# Reading an Interface: A Nanobody on a YceI-like Domain

The target is a lipid/polyisoprenoid-binding YceI-like domain-containing protein from Actinomycetes, and the sequence shown may be one domain of it. Proteins of this family are known for holding long, greasy isoprenoid molecules. The binder is a nanobody, a single antibody domain that makes contact mainly through three loops, CDR1 to CDR3. Every structure and every outcome below is a model's prediction; none has been measured in a laboratory.

Target sequence: MNTTGSNATAIPRLGHYTIDTSRSSIAFTSRHFFNLLPVHGTFGIRAGTVEVAEPLSESSVRVEVDAGSISSGNEQRDAAVRSAKFLDTDRRPLFTFVSERVDTTTVSGTLTACGVERPVSLSIVRSEVAEETFTVRATARIDRTDFGITAARAMAGRVLDLTLEATCVRR

Starting binder sequence: QVQLVESGGGLVQPRGSLRLSCAASGFTVRSAWMSWYRQAPGKEREMVSTIEPYTDNTNYSDSVKGRFTISRDNAKNTVYLHMNSLKPEDTAVYYCNAFYKNRNPWGQGTQVTVSS

In silico complex, binder last:
């Protein structure tokens, strides 16, 4: 077990960081299928920045997620999710998260998806800090119907458990 | 006090050009995500373009790629949207938006009308 520098309270060096999109991802697991295996998938991060400040409450995060990057291991499902009936990624190519409050365990803010803004809270479950980088693992729970995504045939359950893995590089 | 003031909108013929300006006060545009959005009548507000803090990396919606350019003048603390090859579909109110230190202010908008 690797526990070096990993805890939910680790605070990176002050400064401006960019998210390294090649080493960062958003995984989801759909919940609420009777007698069916959970659906797993990912979204890619298109861009993001973190400002680490003192006091920590002045820190901020903005993330852009590539909505069309959905990958669930089933291309027919992925195409249906991208379609105008669901995410409509041709018209709405990005999910955008902007932070409003940051503390040692939580980043709270607004997620804009499918033209709808909703509060979302990210729980920081692991943070590994190095000299010029940090890696964070955070979780969130999303009810897709809060964003008007009510058609269910292409997706598993209504509730999605998200895990964000982000590697951030100091600039 | 944080403020964003847009200007430069107006009536223009198809294939014409306009430059929108967003003058910022209360923060430095260099250190902020700066964005342009637009809202046409009866439609939802949509992202047009963003420019990242410090690095000046830019992103554009597919509908404007190759025609619009976002830029930042740090000395004037102002962000621009250079709009070329305008189409009637570009008719909208254009809004400046910033994200800086957990604040997400909006301007009041400037009207762009492309005659059909």
């Amino acid at each position: 077990m690797n526990t070096t520098g990993s805890n939910a309270t680790a605070i990176p060096r002050l400064g401006h960081y960019t998210i390294d999109t090649s080493r960062s991802s958003i995984a989801f697991t759909s919940r609420h299928f009777f007698n069916l295996l959970p659906v797993h998938g990912t979204f890619g991060i298109r861009a993001g920045t973190v400002e680490v400040a003192e006091p920590l409450s002045e820190s901020s995060v903005r993330v852009e997620v590539d909505a069309g990057s959905i990958s669930s291991g089933n291309e027919q499902r992925d195409a249906a999710v991208r379609s105008a009936k669901f995410l409509d990624t041709d018209r709405r190519p990005l999910f955008t998260f902007v932070s409003e409050r940051v503390d040692t365990t939580t980043v709270s803010g607004t997620l804009t998806a499918c033209g709808v803004e909703r509060p979302v809270s990210l729980s920081i479950v692991r943070s590994e800090v190095a000299e010029e980088t940090f890696t964070v693992r955070a979780t969130a729970r999303i009810d897709r119907t809060d964003f008007g995504i009510t058609a269910a045939r292409a997706m598993a359950g209504r509730v999605l458990d998200l895990t964000l893995e982000a590697t951030c590089v100091r600039r | 006090q944080v403020q964003l003031v847009e200007s430069g909108g107006g009536l223009v013929q198809p294939r014409g050009s306009l430059r929108l300006s967003c003058a910022a006060s209360g923060f430095t545009v260099r250190s902020a995500w700066m964005s342009w959005y637009r809202q046409a009548p009866g439609k939802e507000r949509e992202m047009v373009s963003t420019i990242e803090p410090y690095t000046d990396n830019t992103n554009y919606s597919d509908s404007v790629k190759g025609r619009f350019t976002i830029s930042r003048d740090n000395a004037k603390n102002t962000v621009y949207l250079h709009m070329n090859s305008l189409k009637p579909e570009d008719t909208a109110v254009y809004y400046c938006n910033a994200f800086y230190k957990n604040r997400n202010p909006w301007g009041q908008g400037t009207q762009v009308t492309v005659s059909s």

Residues are numbered sequentially along each chain as shown, not by an antibody scheme.

The site on the target is mostly strand surface, with loop residues at its edges. It is rich in charge: Arg46, Arg62 and Arg92 lie near Glu64, Asp90 and Glu100. Between them are small or apolar residues such as Ala47, Gly48, Val61 and Val98. In the starting model, binder Trp33 (CDR1) covers target Gly48, Thr49 and Arg62. Binder Pro53 and Tyr54 (CDR2) rest against target His16, and binder Asn59 (CDR2) hydrogen-bonds to target Arg46. In CDR3, binder Phe99 sits among target Ser60, Val61, Arg62 and Val98, while binder Asn102 hydrogen-bonds to target Ser59 and Ser99. Binder Glu44, in the framework, forms a salt bridge with target Arg92. This starting binder is the first incumbent.

1. Characterise the effect of Asn59 to Met, in CDR2, on binding to the target. Binding is predicted to suffer, plainly though not drastically, so the incumbent stays. Asn59 hydrogen-bonds to target Arg46 and lies against it. In the candidate the whole pose shifts, and Met59 only grazes target Leu36, Leu37 and Pro38. A likely reason is that methionine, lacking asparagine's polar group, cannot replace that hydrogen bond.

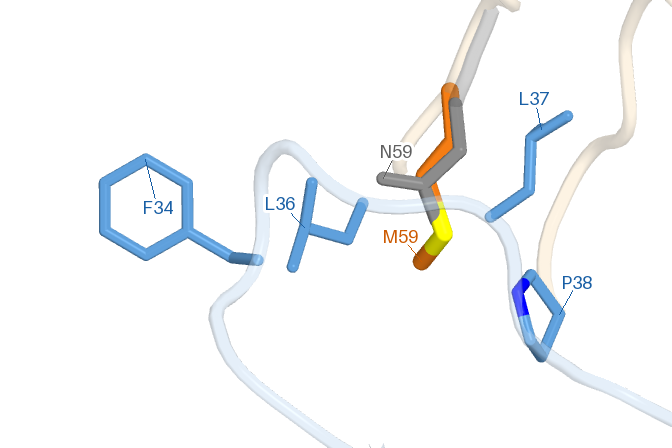
Asn59 to Met, with the old side chain in gray, the new one in orange, and target Phe34, Leu36, Leu37 and Pro38 in blue. Here and below, any dashes link polar atoms that lie close in one sampled model; only those that persist from model to model count as bonds in the text.

2. I was wondering whether you might tell me if the Tyr54 to Arg change, in CDR2, makes this binder a weaker binder of the target. Yes, a much weaker one by prediction, and the incumbent is kept. Tyr54 rests its ring on target His16. With Arg54 the model finds no placement it can trust, so no new contacts can be read. Perhaps a charged, non-aromatic chain is a poor substitute for the ring beside His16.

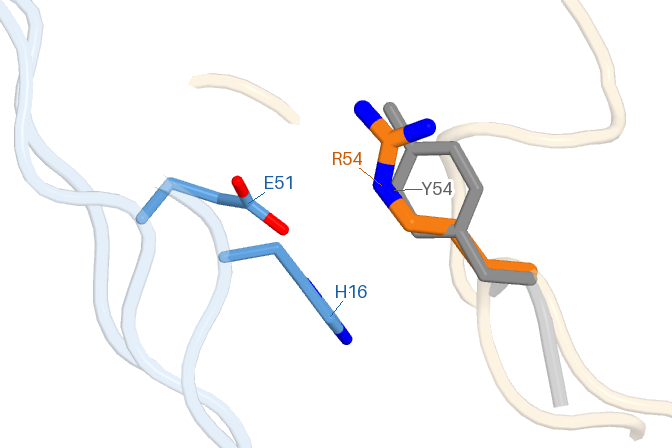
Tyr54 to Arg, laid onto the earlier pose, with target His16 and Glu51.

3. How would binding to the target shift if the binder took on Phe99 to Met, in CDR3? It would be expected to weaken greatly, and the incumbent remains. Phe99 packs against target Ser60, Val61, Arg62 and Val98. The candidate has no reliable pose to set beside that. Methionine is also apolar, so greasiness alone seems not to satisfy this spot; the flat aromatic ring may matter.

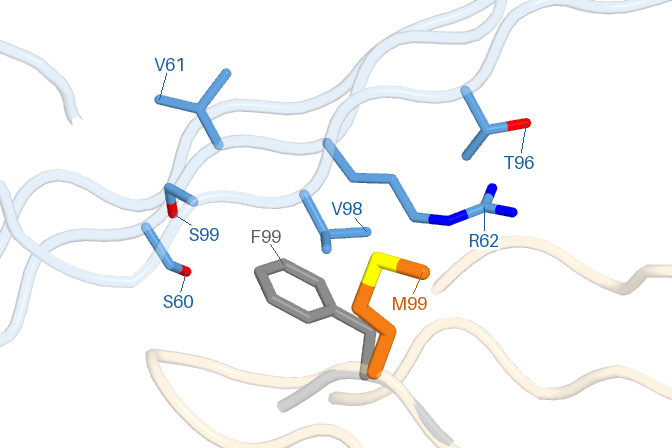
Phe99 to Met, laid onto the earlier pose, with target Ser60, Val61, Arg62, Thr96, Val98 and Ser99.

4. Does the variant carrying Tyr54 to Met, Asn59 to Ser and Phe99 to Ile bind the target more tightly than the incumbent does? No, far less tightly according to the model, and the incumbent stands. The three mutations remove the ring at His16, the asparagine at Arg46 and the ring among Ser60, Val61, Arg62 and Val98, all target residues. The predicted complex is too uncertain to show what replaces them. Losing two aromatic side chains at once probably hurts, but the shares of the three mutations cannot be separated.

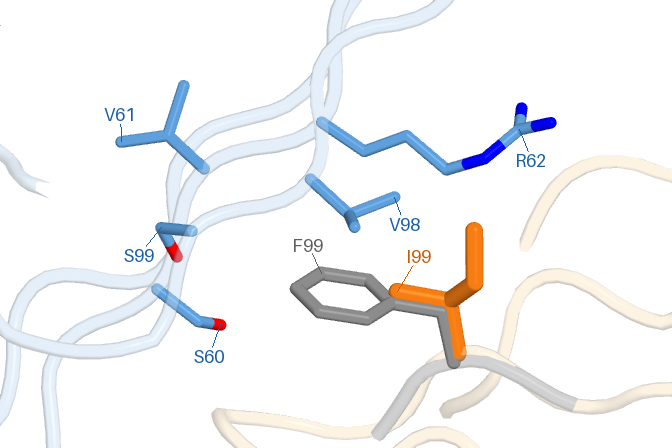
Phe99 to Ile, laid onto the earlier pose, with target Ser60, Val61, Arg62, Val98 and Ser99.

5. Will Tyr100 to Phe, in CDR3, let the binder engage the target more strongly? Yes, more strongly by prediction, and this candidate becomes the new incumbent. The mutation removes a hydroxyl and keeps the ring. Neither Tyr100 nor Phe100 makes a steady contact with the target, so the contacts do not explain the gain.

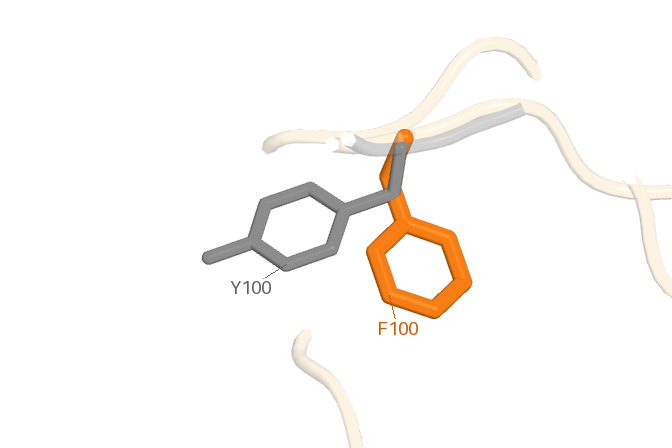
Tyr100 to Phe, with no target residue close enough to be drawn.

6. Does the variant with Tyr54 to Asn, Asn57 to Thr and Asn102 to Arg hold on to the target more tightly? Seemingly not; its predicted grip loosens greatly, and the Phe100 incumbent is retained. Tyr54 had rested on target His16, and Asn102 had hydrogen-bonded to target Ser59 and Ser99, while Asn57 had no steady contact. No dependable pose emerges for the candidate. The loss may come from disturbing two contact positions together, but this test cannot apportion it.

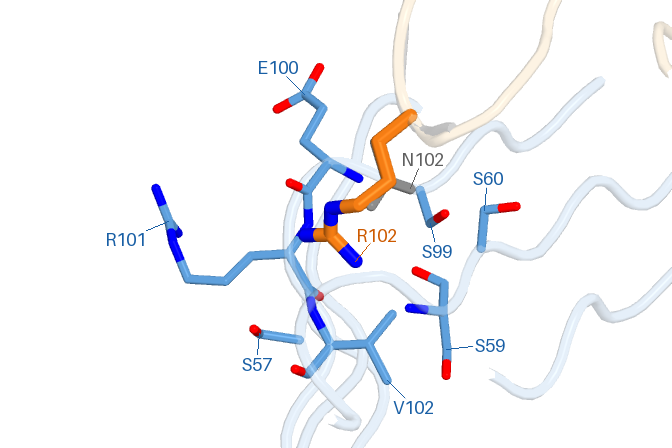
Asn102 to Arg, laid onto the earlier pose, with target Ser57, Ser59, Ser60, Ser99, Glu100, Arg101 and Val102.

7. Characterise the effect of Asn102 to Gly, in CDR3, on binding to the target. Binding is predicted to suffer badly, and the incumbent holds its place. The side chain of Asn102 hydrogen-bonds to the backbone of target Ser59 and to target Ser99, and it also packs on Ser60 and Glu100. Glycine has no side chain to do any of this, which probably accounts for much of the loss. The model offers no firm pose for the candidate.

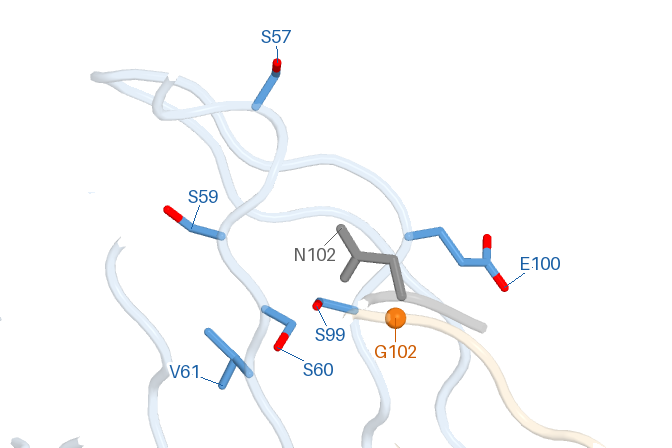
Asn102 to Gly, with target Ser57, Ser59, Ser60, Val61, Ser99 and Glu100.

8. I was wondering whether you might tell me if the combined change of Ser35 to Asn, Pro53 to Arg and Phe99 to Asp makes this binder a weaker binder of the target. Yes, much weaker in the model's estimate, so the incumbent continues. Ser35 only brushes target Arg62, but Pro53 lies on target His16 and Thr49, and Phe99 fills its place among Ser60, Val61, Arg62 and Val98. The new arrangement cannot be modelled with confidence. Putting a small, charged aspartate where an apolar ring sat is a plausible contributor, though the other two mutations may share the blame.

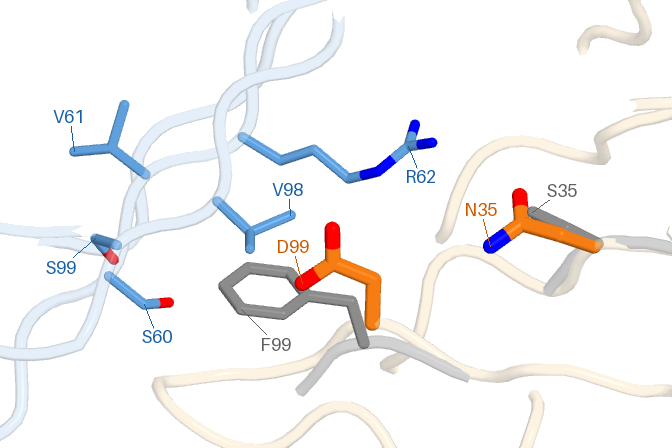
Phe99 to Asp and Ser35 to Asn, laid onto the earlier pose, with target Ser60, Val61, Arg62, Val98 and Ser99.

9. How would binding to the target shift if the binder took on Ser35 to Met, in CDR1? It would probably strengthen, and the candidate becomes the incumbent, now carrying Met35 and Phe100. Serine is small and polar; methionine is longer and apolar. Yet both make only a glancing contact with target Arg62, so the listed contacts leave the improvement unexplained.

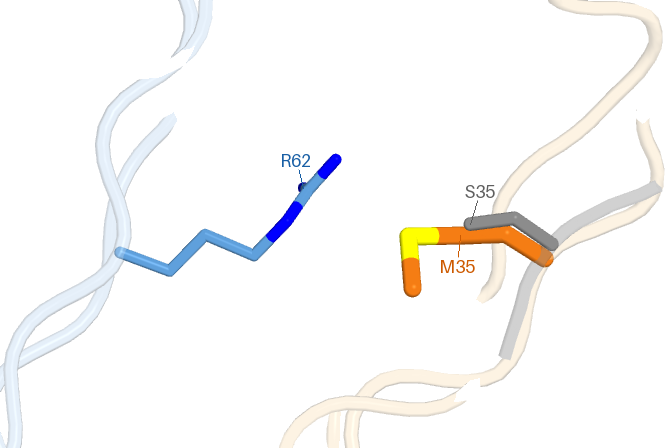
Ser35 to Met, with target Arg62.

10. Does the Trp33 to Tyr variant, changed in CDR1, bind the target more tightly than the incumbent does? No, it is predicted to bind far less tightly, and the incumbent is unchanged. Trp33 covers target Gly48, Thr49, Arg62 and Glu64, and hydrogen-bonds to Thr49. The candidate yields no trustworthy pose. Tyrosine is aromatic too, so the inference is that this position needs tryptophan's larger surface, not merely a ring.

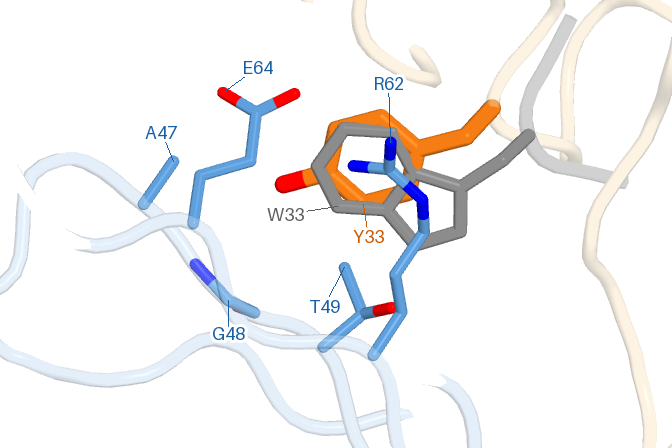
Trp33 to Tyr, with target Ala47, Gly48, Thr49, Arg62 and Glu64.

11. Will Glu52 to Asp, Phe99 to Tyr and Asn102 to Leu together let the binder engage the target more strongly? No, much less strongly by prediction, and the incumbent survives. Glu52 (CDR2) makes only light contact with target Thr18, Ala47 and Thr49, whereas Phe99 and Asn102 are both well engaged. The model cannot place the candidate securely. Leucine cannot form the side-chain hydrogen bonds that Asn102 makes to Ser59 and Ser99, which may be part of the story, but the three effects remain tangled.

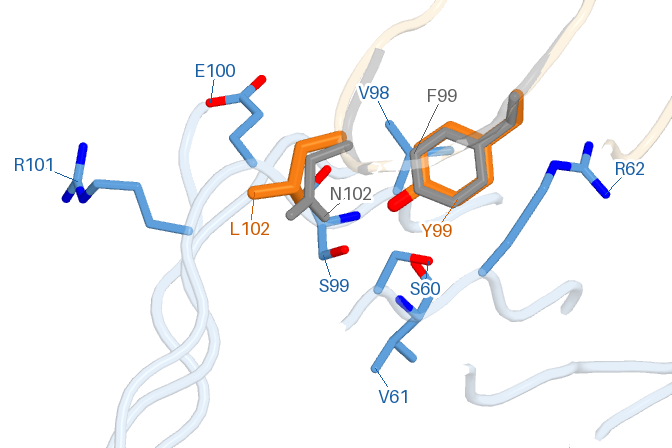
Asn102 to Leu and Phe99 to Tyr, laid onto the earlier pose, with target Ser60, Val61, Arg62, Val98, Ser99, Glu100 and Arg101.

12. Does the variant with Thr55 to Val, Asn59 to Met and Asn104 to Val hold on to the target more tightly? Seemingly yes, by prediction, and all three mutations pass into the new incumbent. Thr55 (CDR2) gives up its contact with target Arg171, and position 104 (CDR3) merely skims target Val98 before and after. Asn59 had lain on target Arg46; Met59 covers Arg46, Pro93 and Leu94. Nearby, binder Thr50 now hydrogen-bonds to target Glu64, Glu52 packs on Thr49, and Asn57 hydrogen-bonds to Arg46. The wider apolar contact of Met59 may help, but Asn59 to Met fared worse alone in the starting binder, so the credit belongs to the set.

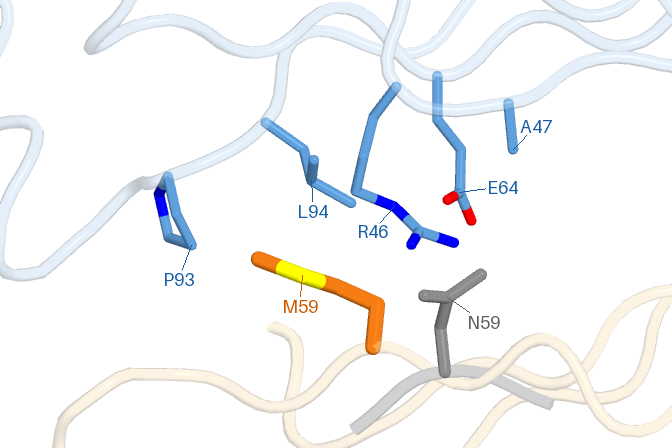
Asn59 to Met, with target Arg46, Ala47, Glu64, Pro93 and Leu94.

13. Characterise the effect of Asn102 to Arg, now made alone, on binding to the target. Binding is predicted to suffer severely, and the incumbent stays. Asn102 still had its hydrogen bonds to target Ser59 and Ser99. Arg102 instead hydrogen-bonds to the backbone of target Ser57, packs on Glu58 and Ser60, and forms a salt bridge with Glu58. New charge pairing evidently does not guarantee a gain; the larger, charged chain probably cannot make up for the asparagine contacts it displaces.

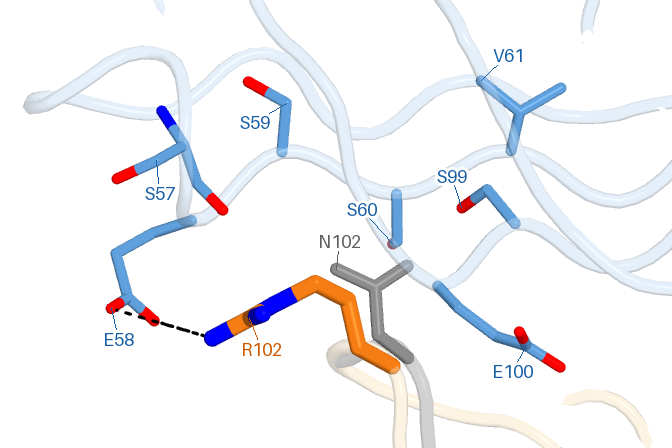
Asn102 to Arg, with target Ser57, Glu58, Ser59, Ser60, Val61, Ser99 and Glu100.

14. I was wondering whether you might tell me if the Phe99 to Trp change makes this binder a weaker binder of the target. Yes, a far weaker one as modelled, so the incumbent is kept. Phe99 touches target Ser60, Val61, Arg62 and Val98; Trp99 keeps only Arg62 and Val98. Neighbouring Asn102 also loses its hydrogen bonds to Ser59 and Ser99. Binder Arg103 gains a salt bridge with target Glu117, without rescuing the prediction. Tryptophan's extra bulk is the likely difficulty.

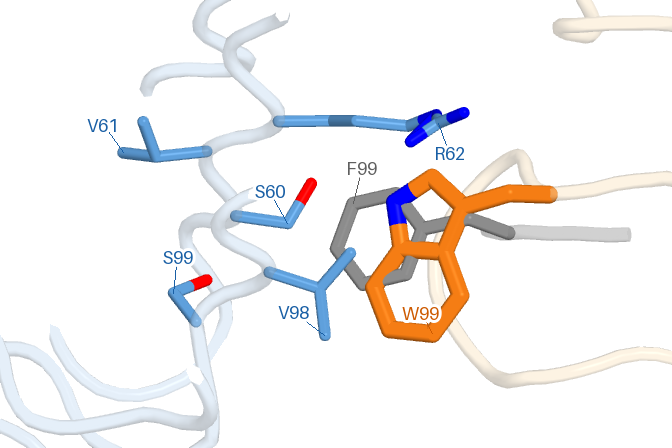
Phe99 to Trp, with target Ser60, Val61, Arg62, Val98 and Ser99.

15. How would binding to the target shift if the binder took on Asn57 to Thr, in CDR2? It would likely weaken, clearly but less than in the harshest cases, and the incumbent remains. Asn57 hydrogen-bonds to target Arg46, and Thr57 makes no steady contact. Elsewhere, binder Tyr54 now packs on target Arg171, but binder Arg30 comes close to that same residue, placing like charges together. The lost hydrogen bond is the simplest explanation.

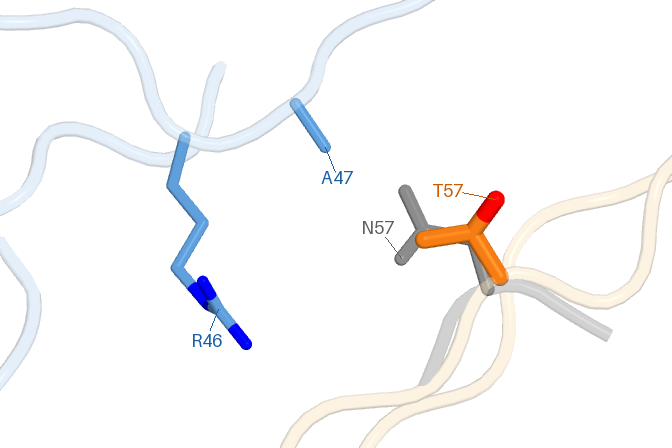
Asn57 to Thr, with target Arg46 and Ala47.

16. Does the variant with Tyr54 to Asn, Val55 to Ser and Lys101 to Arg bind the target more tightly than the incumbent does? No, far less tightly by prediction, and the incumbent is retained. The candidate settles into a different pose. Tyr54 had rested on target His16, but Asn54 has no steady contact; position 55 has none before or after. Lys101 (CDR3) had grazed target Ser60, while Arg101 lies near target Arg126 and Arg137. That crowding of positive charge may be unfavourable, though the three mutations cannot be judged separately.

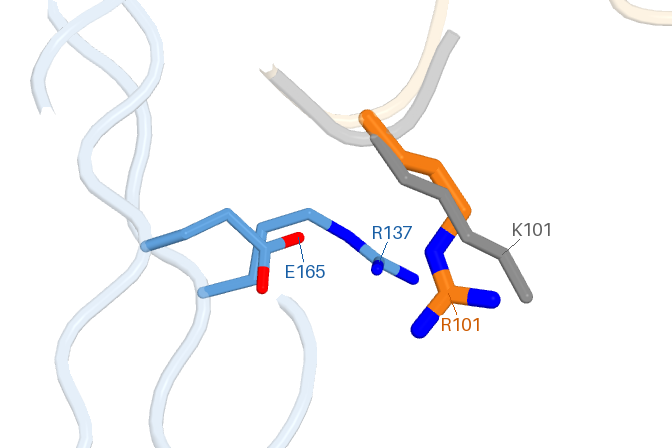
Lys101 to Arg, with the old binder laid onto the new pose and target Arg137 and Glu165.

The last incumbent is therefore the best design overall. It carries Ser35 to Met, Thr55 to Val, Asn59 to Met, Tyr100 to Phe and Asn104 to Val, and it is predicted to bind far better than the starting binder.

Final binder sequence: QVQLVESGGGLVQPRGSLRLSCAASGFTVRSAWMMWYRQAPGKEREMVSTIEPYVDNTMYSDSVKGRFTISRDNAKNTVYLHMNSLKPEDTAVYYCNAFFKNRVPWGQGTQVTVSS

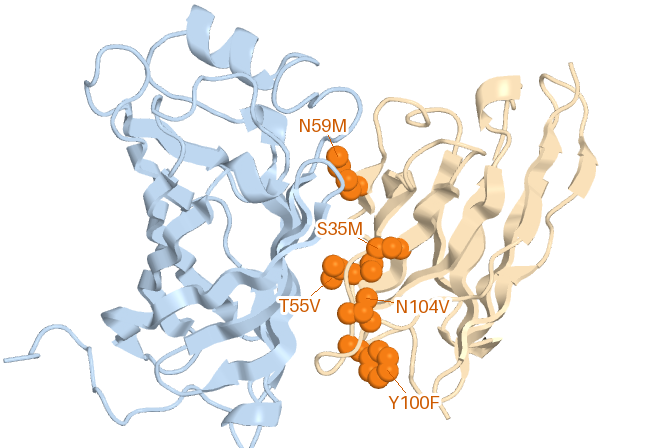
The whole final complex, with the target in pale blue, the binder in pale orange, and the side chains that differ from the start as orange spheres.

What, then, does this target want from a binder? The predictions favor a large aromatic anchor at binder position 33, where tryptophan spans target Gly48, Thr49, Arg62 and Glu64 and tyrosine falls well short. At position 99 they favor phenylalanine specifically. Methionine and tryptophan each fail alone in the model, and isoleucine, aspartate and tyrosine appear only in poorly ranked combinations. Position 102 calls for asparagine, a compact polar side chain that hydrogen-bonds to target Ser59 and Ser99; glycine and arginine are both heavily penalised alone, and leucine fares badly in company.

In CDR2, tyrosine at position 54 suits target His16. Arginine there is costly by itself, while methionine and asparagine are tested only in groups. Asparagine at position 57 is worth keeping once it reaches target Arg46. Methionine at 59 is favored alongside valine at 55 and 104, but not alone in the original setting. Methionine at 35 and phenylalanine at 100 each help in the predictions, for reasons the contacts do not reveal.

The things to avoid are swaps at 33, 99 and 102 that keep only part of the original chemistry, and extra positive charge placed near the target's arginines. A new salt bridge should not be trusted to repay lost contacts. The pairing of binder Glu44 with target Arg92 persists in the final model and looks sensible by charge, but no mutation tests it.